The site at issue here is chemically mixed. Greasy leucine and tryptophan side chains lie near amides and acids, so a binder must cover nonpolar surface while still offering partners to the polar groups it pulls away from water. The target is an insect (Neoptera) peptide-methionine (S)-S-oxide reductase, and the binder is a nanobody. All structures and binding effects below are computed, and experiments would be needed to confirm them.

Target sequence: MDNTVNHSVVHNNSTPFQTATFGMGCFWGADCLFGATTGVLRTKVGYAGGTKVNPKYRDLGDHTEVISIDFDPTIISYEQLLDLFWNNHEYGLTKKIKRQYMSLILTHSAEQREIANRSRQTEQGKRTPEVIITEIADAGVFYPAEDVVKVQSAKRGGRGLWVN

Starting nanobody: QVQLQESGGGLVQAGDSLRLSCAASGRTNIVFTMGWFRQAPGKEREFVAGINSVGGKTHYADFVKGRFTISRDNVKNTVYLQMNSLKPEDTAVYYCAASYSVIYIGRESRYNYWGQGTQVTVSS

Predicted starting complex, target first:
Amino acid sequence: MDNTVNHSVVHNNSTPFQTATFGMGCFWGADCLFGATTGVLRTKVGYAGGTKVNPKYRDLGDHTEVISIDFDPTIISYEQLLDLFWNNHEYGLTKKIKRQYMSLILTHSAEQREIANRSRQTEQGKRTPEVIITEIADAGVFYPAEDVVKVQSAKRGGRGLWVN
Amino acid sequence: QVQLQESGGGLVQAGDSLRLSCAASGRTNIVFTMGWFRQAPGKEREFVAGINSVGGKTHYADFVKGRFTISRDNVKNTVYLQMNSLKPEDTAVYYCAASYSVIYIGRESRYNYWGQGTQVTVSS
């Protein structure tokens, strides 16, 4: 926080960001996608959606690998982030896979839950007779991925590069 | 919504060149991939070429064999298909398409918006 001036105020007194959280398999593709998206302010990779406290990359319990996205809603909407979500993974959308890599939307408000449910219904219409199995749930605790993940198992395609 | 407008089709002779253009308008901020497909009478629509805005990666169908080049002007949200050494079998309606996907450049099912098509006819 160095630039006390601007910001001050900077912050942000009247222009808050929102957060979106998605599980969509490999972190690498998600980080590249959302990192290249105008209106996304920052991304973090980690674990969420389960109940285990302090999961680690070798012992996630019931958590899913997720990306947390802070975005400026005056530049990009939650609906647009969902459009990117649906169109940038395939595993887990209609075929059950490990919970670690499942297709998952964790919502941060009642509005996000309503939008996510409508978005899934629209996407389901495009993919019938396949059935979308993406889970939609309220966001709980997000656990950032630890430094050891940088050694990667390829979280596949450089996941360690986005962990902090 | 995204609207796509193709132009540049027409009648040419075998061996000639033709350049197709496709301009995207509307909610284009998350259109990361644009591509060309074609459909000849009695055949299924097939992928021709695609390009994404992340790194400018391109993908071509095997039948192109270096004769076509796709390029993109990201400021204008316009893609171009330069078609050289045209053959009668290139005769088809060419469709521009746009996708929210970065990685599924050659997959028709991953394209979210489609233009009306422009006819290309190559006579011998």

Residues are numbered sequentially along each chain, not by an antibody scheme. Each candidate makes its swaps in the working design, the best nanobody so far, and is compared with it.

## Candidate 1

Problem: What happens with F32P in CDR1 and N112D in CDR3?

Solution: The candidate is a far poorer predicted binder, with no reliable pose. In the working design, binder Phe32 rests against target Leu33, Thr37 and Leu84, and binder Asn112 hydrogen-bonds to target Asn87. Proline lacks the ring's reach and constrains the backbone, while aspartate replaces a neutral amide with a charge. Either could be responsible, and neither is kept.

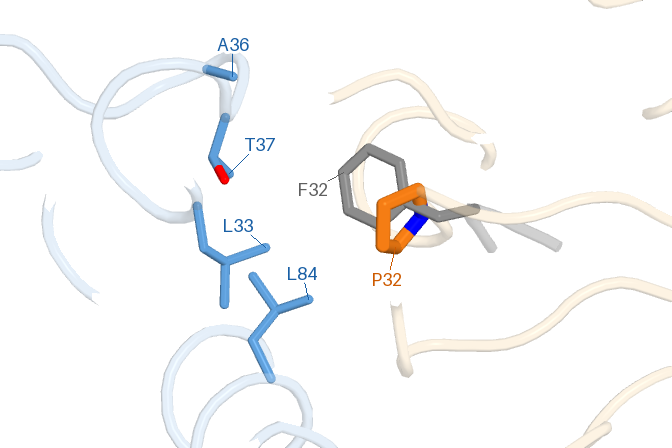
F32P near target Leu33, Ala36, Thr37 and Leu84, with the old side chain gray, the new one orange and target residues blue. Throughout, dashed lines are the polar contacts of just the one model drawn; the description keeps to bonds found in a majority of the models.

## Candidate 2

Problem: How do the CDR1 swaps N29A and F32W fare?

Solution: They rank much lower, and the model cannot place the nanobody with confidence. Alanine cannot make the hydrogen bond from binder Asn29 to target Gln80. Tryptophan keeps position 32 aromatic but may be too bulky for the space beside target Leu33 and Leu84.

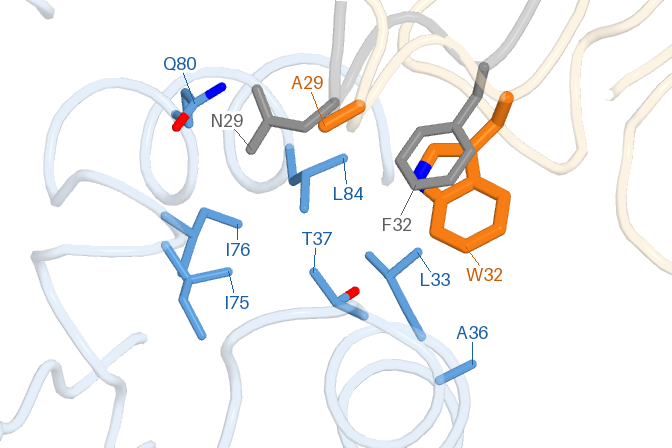
F32W and N29A with target Leu33, Thr37, Gln80 and Leu84.

## Candidate 3

Problem: Do two tyrosines, N29Y in CDR1 and V102Y in CDR3, help or hurt?

Solution: They are expected to hurt badly, and no dependable pose emerges. Binder Asn29 normally bonds to target Gln80, and Val102 bonds through its backbone to target Asn88. A large ring can disturb even a backbone bond by shifting the loop, so crowding is plausible at either position.

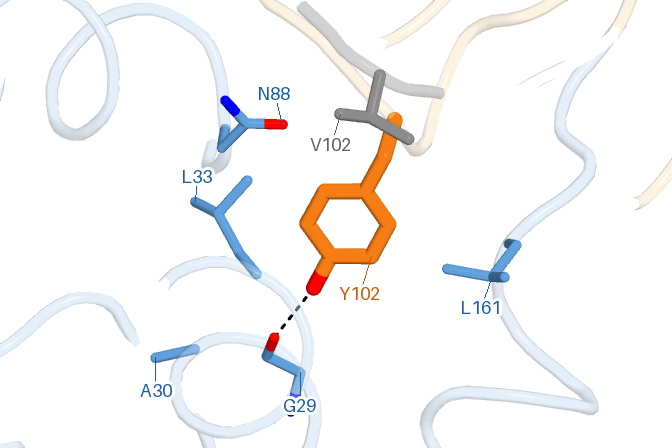
V102Y with target Ala30, Leu33, Asn88 and Leu161.

## Candidate 4

Problem: What follows from N52I in CDR2 and Y104S in CDR3?

Solution: This is a better predicted binder and becomes the working design. Binder Tyr104 lies against target Asn88, whereas the serine has no lasting contact, and neither residue at position 52 touches the target consistently. Binder Arg110, however, gains packing against target Glu90. Removing the ring may let CDR3 settle differently, though the contacts do not show which swap matters.

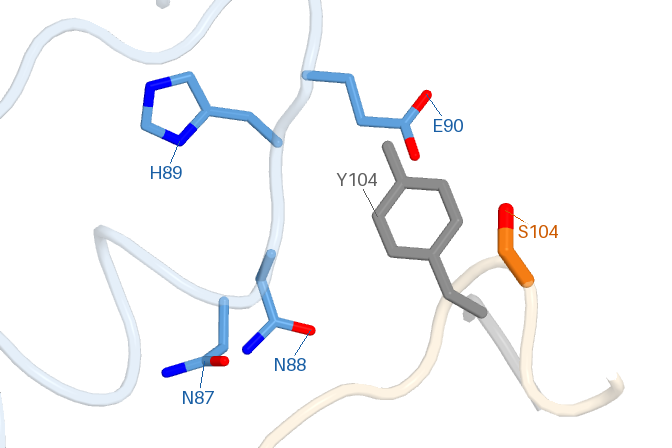
Y104S with target Asn87, Asn88, His89 and Glu90.

## Candidate 5

Problem: How does CDR3 respond to S101Q, V102T and I103Y?

Solution: The trio is predicted to impair binding severely, leaving the pose uncertain. In the working design, binder Ser101 bonds to the backbone of target Asn87, Val102 touches target Leu33, and Ile103 sits against target Asn88 and His89. Two swaps add bulk and the other puts a hydroxyl beside a leucine, so this close-fitting stretch may be spoiled in several ways.

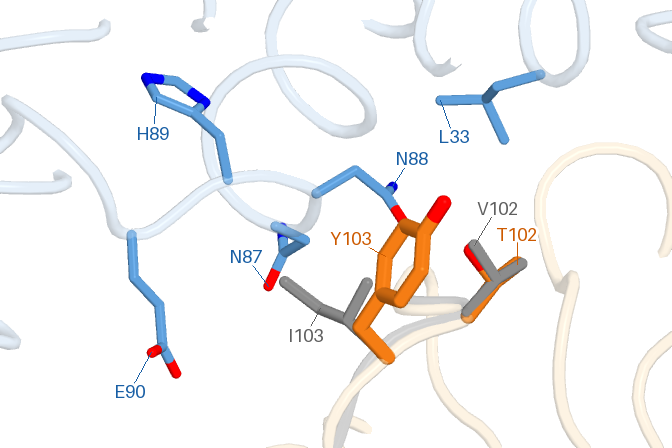
I103Y and V102T laid onto the working design's pose, with target Leu33, Asn88 and His89.

## Candidate 6

Problem: Where does F32P in CDR1 rank when paired with I103M in CDR3?

Solution: It ranks far lower, without a trustworthy pose. Proline again removes the binder's ring from target Leu33, Thr37 and Leu84. Methionine is nonpolar but more flexible than the isoleucine beside target Asn88 and His89. The repeat casts suspicion on F32P without clearing I103M.

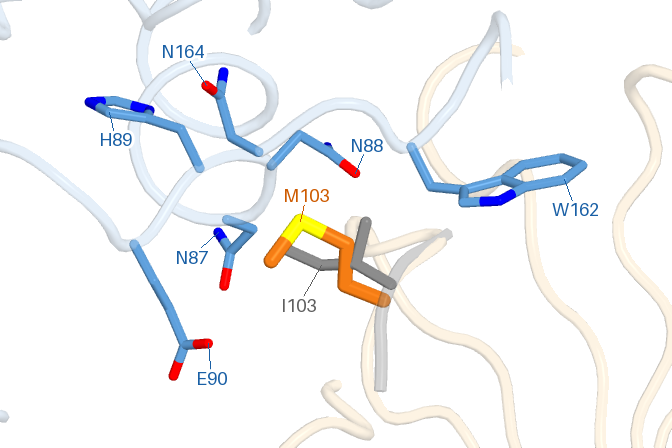
I103M with target Asn88, His89, Glu90 and Trp162.

## Candidate 7

Problem: What is the effect of V54I in CDR2 with G106S in CDR3?

Solution: The pair is expected to help, and both swaps carry forward. Binder Val54 reaches only target Ala36, while isoleucine, one carbon larger, also reaches Leu33. Position 106 has no stable target contact before or after. Fuller coverage of the nonpolar helix face is the likeliest explanation, although serine could also steady its loop.

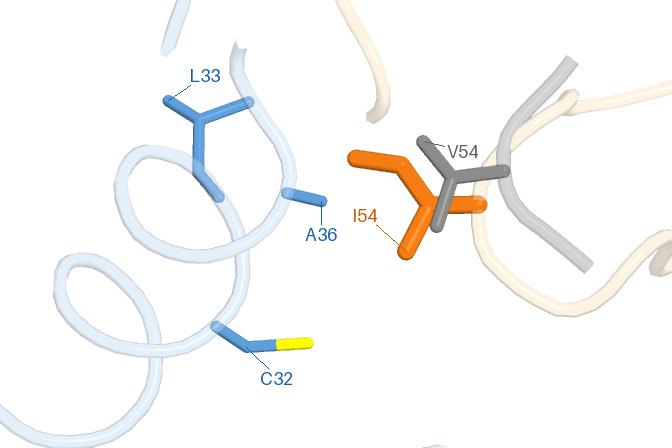
V54I with target Cys32, Leu33 and Ala36.

## Candidate 8

Problem: What do N29D in CDR1 and Y100S in CDR3 do?

Solution: They make a much poorer predicted binder, whose placement is unresolved. Binder Tyr100 lies across target Asp83 and Asn87 and bonds through its backbone to Asn88. Serine could keep that bond but cannot cover the same surface. Aspartate at binder position 29 lacks asparagine's donor group, which may matter for the bond to target Gln80.

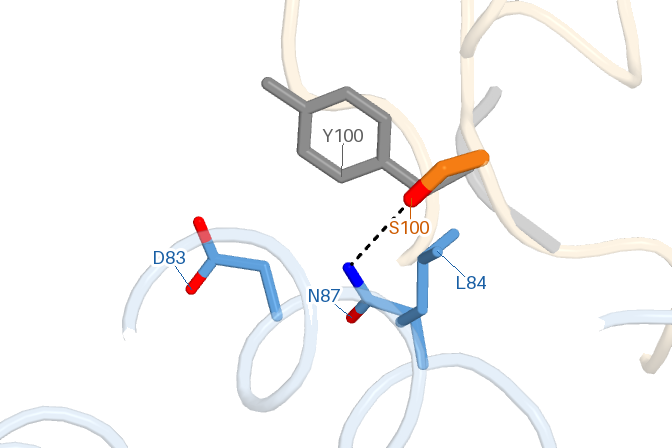
Y100S with target Asp83, Leu84 and Asn87.

## Candidate 9

Problem: How does the CDR3 pair S101K and S104H compare?

Solution: It ranks well below the working design, and no pose is convincing. Binder Ser101 nestles against target Asn87 and bonds to its backbone, a short-range job for which lysine seems too long. Binder Ser104 only grazes target Asn164, so it has less to lose, but this candidate cannot separate the two.

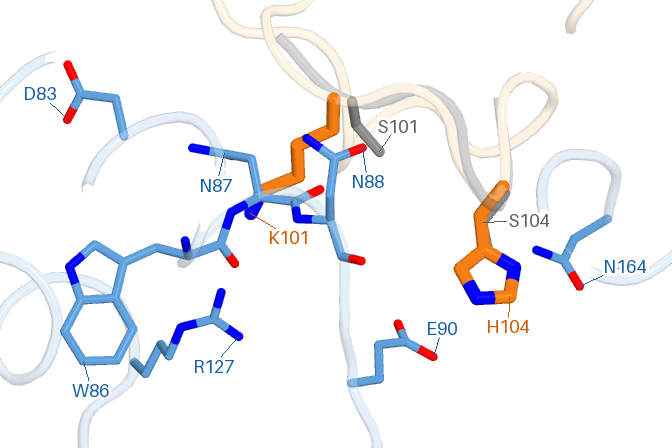
S104H and S101K laid onto the working design's pose, with target Asp83, Asn87, Glu90 and Asn164.

## Candidate 10

Problem: What if I54F in CDR2 accompanies S101K in CDR3?

Solution: Binding is predicted to be greatly impaired, and the pose is unreliable. Lysine again removes the binder hydroxyl beside target Asn87. Phenylalanine might overfill the spot where binder Ile54 meets target Leu33 and Ala36, but with S101K present its own effect is unknown.

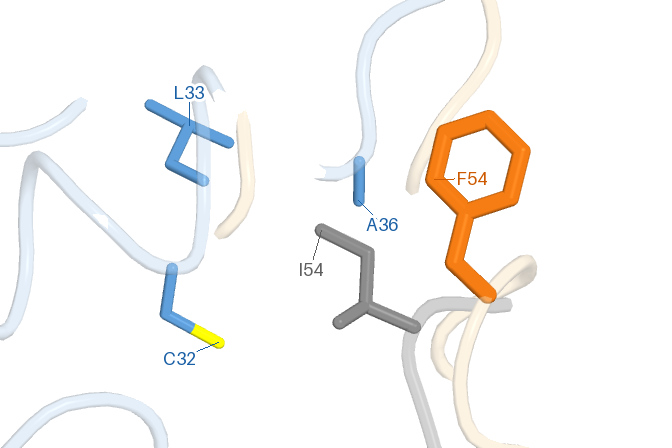
I54F laid onto the working design's pose, with target Cys32, Leu33 and Ala36.

## Candidate 11

Problem: What comes of I54V in CDR2 with Y100K and S101N in CDR3?

Solution: A far poorer predicted binder results, with no settled pose. Valine removes the extra carbon that brought binder position 54 to target Leu33. Lysine at 100 could in principle pair with target Asp83, but it lacks tyrosine's flat face. Even asparagine may be too large for binder Ser101's place against target Asn87.

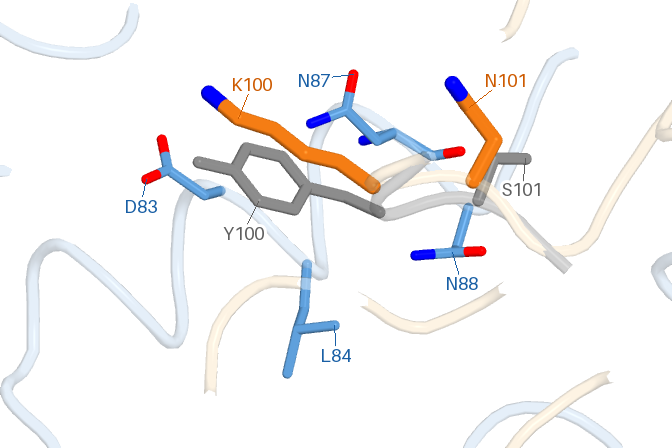
Y100K and S101N with target Asp83, Leu84, Asn87 and Asn88.

## Candidate 12

Problem: How does CDR3 take Y100P, I103T and N112S?

Solution: These swaps are expected to hurt greatly, and the modelled placement is doubtful. Proline removes both the ring of binder Tyr100 and its backbone NH, potentially affecting the bond to target Asn88. Threonine offers less nonpolar surface than binder Ile103, which here touches target Asn88, His89 and Trp162. Binder Asn112 now only brushes target Asn87, making it the weakest suspect.

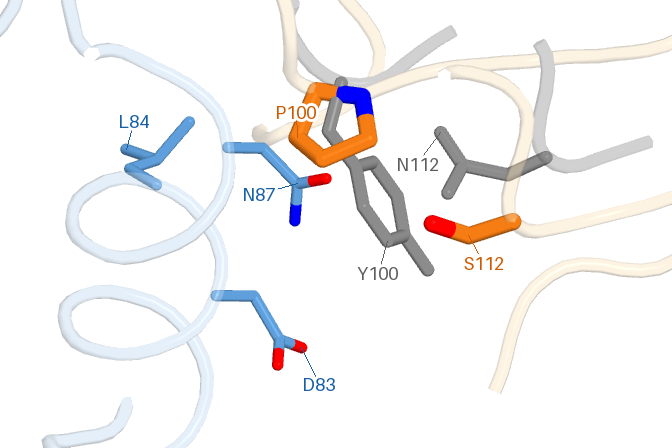
Y100P and N112S with target Asp83, Leu84 and Asn87.

## Candidate 13

Problem: What is the result of G56D in CDR2 with S104H and N112Q in CDR3?

Solution: The candidate ranks higher and takes over as the working design. Binder His104 hydrogen-bonds to target Glu90, where serine merely skimmed target Asn164. Binder Gln112, one carbon longer than asparagine, turns a glancing contact with target Asn87 into a hydrogen bond. Position 56 makes no regular contact either way, and binder Arg110 loses its packing on Glu90 but keeps the salt bridge.

The two new bonds plausibly explain the gain. Since histidine is tolerated here, S101K looks the likelier culprit in candidate 9.

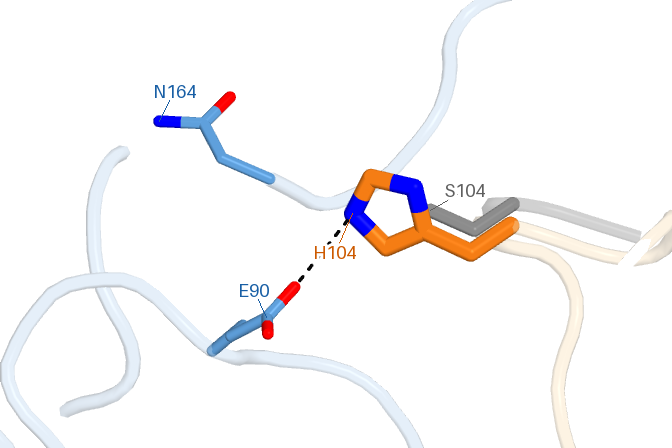
S104H with target Glu90 and Asn164.

## Candidate 14

Problem: Do I52T in CDR2 and R110E in CDR3 raise or lower the ranking?

Solution: They lower it sharply. Binder Arg110 forms a salt bridge with target Glu90 and bonds to the backbone of Asn87, while glutamate hardly reaches Asn87 and loses both interactions. Binder Ile52, which by now leans on target Trp162, loses that contact as threonine. Binder Ile103 also leaves target His89, so the damage appears to be spread across both loops.

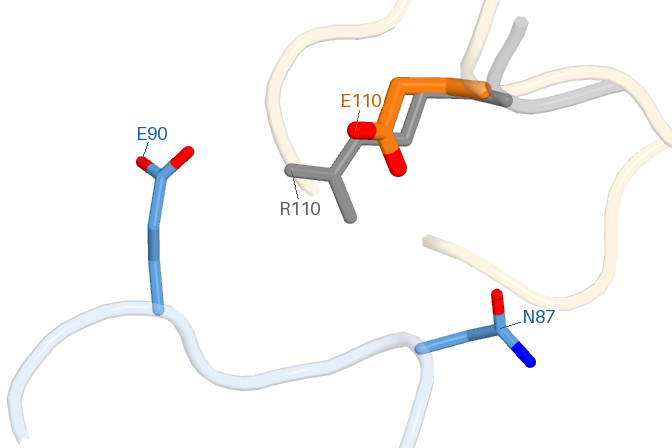
R110E with target Asn87 and Glu90.

## Candidate 15

Problem: How does R110E fare alongside H104N, both in CDR3?

Solution: The combination is predicted to impair binding heavily. Binder Asn104 preserves histidine's hydrogen bond to target Glu90, but binder Glu110 now places a negative charge near that same acid. Attraction turned to repulsion is the probable cause, consistent with candidate 14.

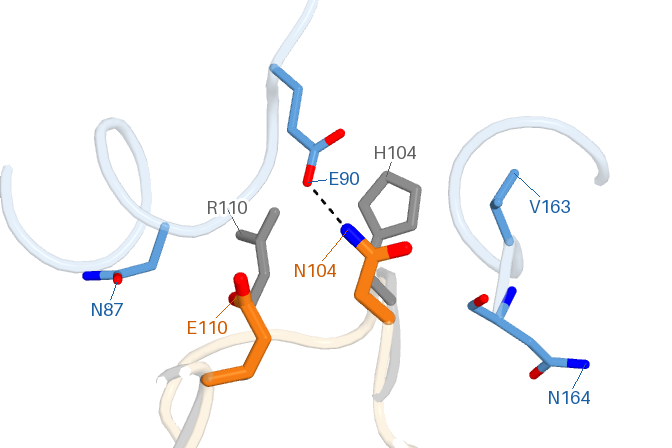
R110E and H104N with target Asn87, Glu90 and Asn164.

## Candidate 16

Problem: What happens when F32A in CDR1 and I103V in CDR3 shrink two side chains?

Solution: The candidate is a much poorer predicted binder. Binder Phe32 covers target Leu33, Ala36, Thr37 and Leu84, and alanine holds none of them. Binder Val103 leaves target Asn88 and His89 for faint contact with Leu161 and Val163, and binder Arg107 loses its salt bridge to target Glu90. New packing between binder Ile30 and target Ile76 apparently cannot compensate.

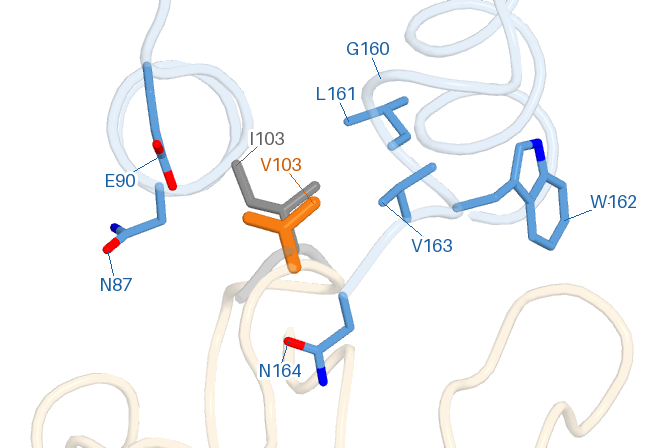
I103V with target Glu90, Leu161, Trp162 and Val163.

## Candidate 17

Problem: What about two isomer swaps, I52L in CDR2 and I103L in CDR3?

Solution: They rank far lower. Binder Leu52 still meets target Trp162, and Leu103 still meets target Asn88 and His89, so their own contacts do not explain the drop. Binder Arg107, however, loses its salt bridge to target Glu90. Moving a branch point may shift the loop enough to break that pairing.

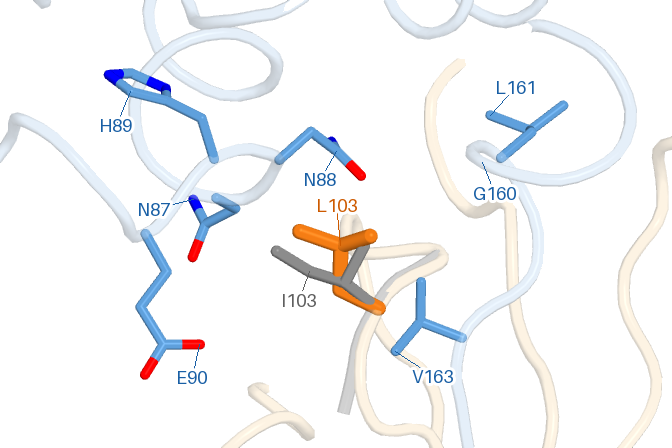
I103L with target Asn87, Asn88, His89 and Glu90.

## What this target wants

Candidate 13 is the best design overall, a far better predicted binder than the start, with a confidently modelled interface. It differs from the start by N52I, V54I, G56D, Y104H, G106S and N112Q.

Final nanobody: QVQLQESGGGLVQAGDSLRLSCAASGRTNIVFTMGWFRQAPGKEREFVAGIISIGDKTHYADFVKGRFTISRDNVKNTVYLQMNSLKPEDTAVYYCAASYSVIHISRESRYQYWGQGTQVTVSS

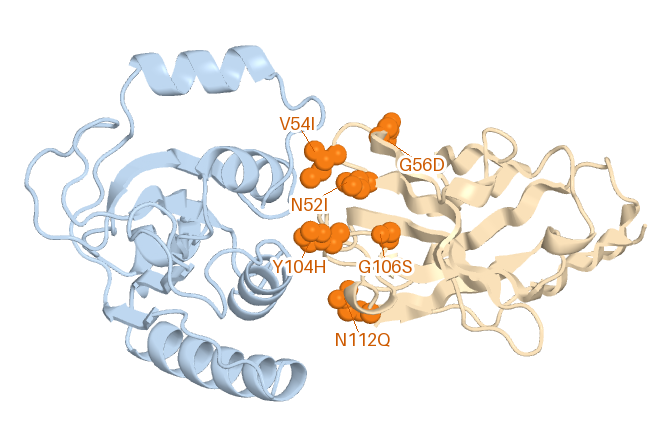
The final complex, with the target pale blue, the binder pale orange and side chains that differ from the start as orange spheres.

The predictions favor well-fitted nonpolar side chains over the target's greasy surface. Binder Ile30, Phe32 and Ile54 together cover target Leu33, Ala36, Thr37 and Leu84, while binder Ile52, Val102 and Lys57 lie against target Trp162. Along target Asn87 to His89, they favor a ring at binder position 100, a small hydroxyl at 101 and isoleucine at 103, with the backbones of 100 and 102 bonding to Asn88.

For the polar groups, they favor binder amides at 29 and 112, reaching target Gln80 and Asn87. Target Glu90 is met by binder Arg107 and Arg110 and by a hydrogen-bonding side chain at 104.

The things to avoid are an acid at binder position 110, extra bulk at 101 or 102, and replacement of Phe32, Tyr100 or Ile103, even with similar residues. Because every swap comes with others, these preferences are inferences from combinations.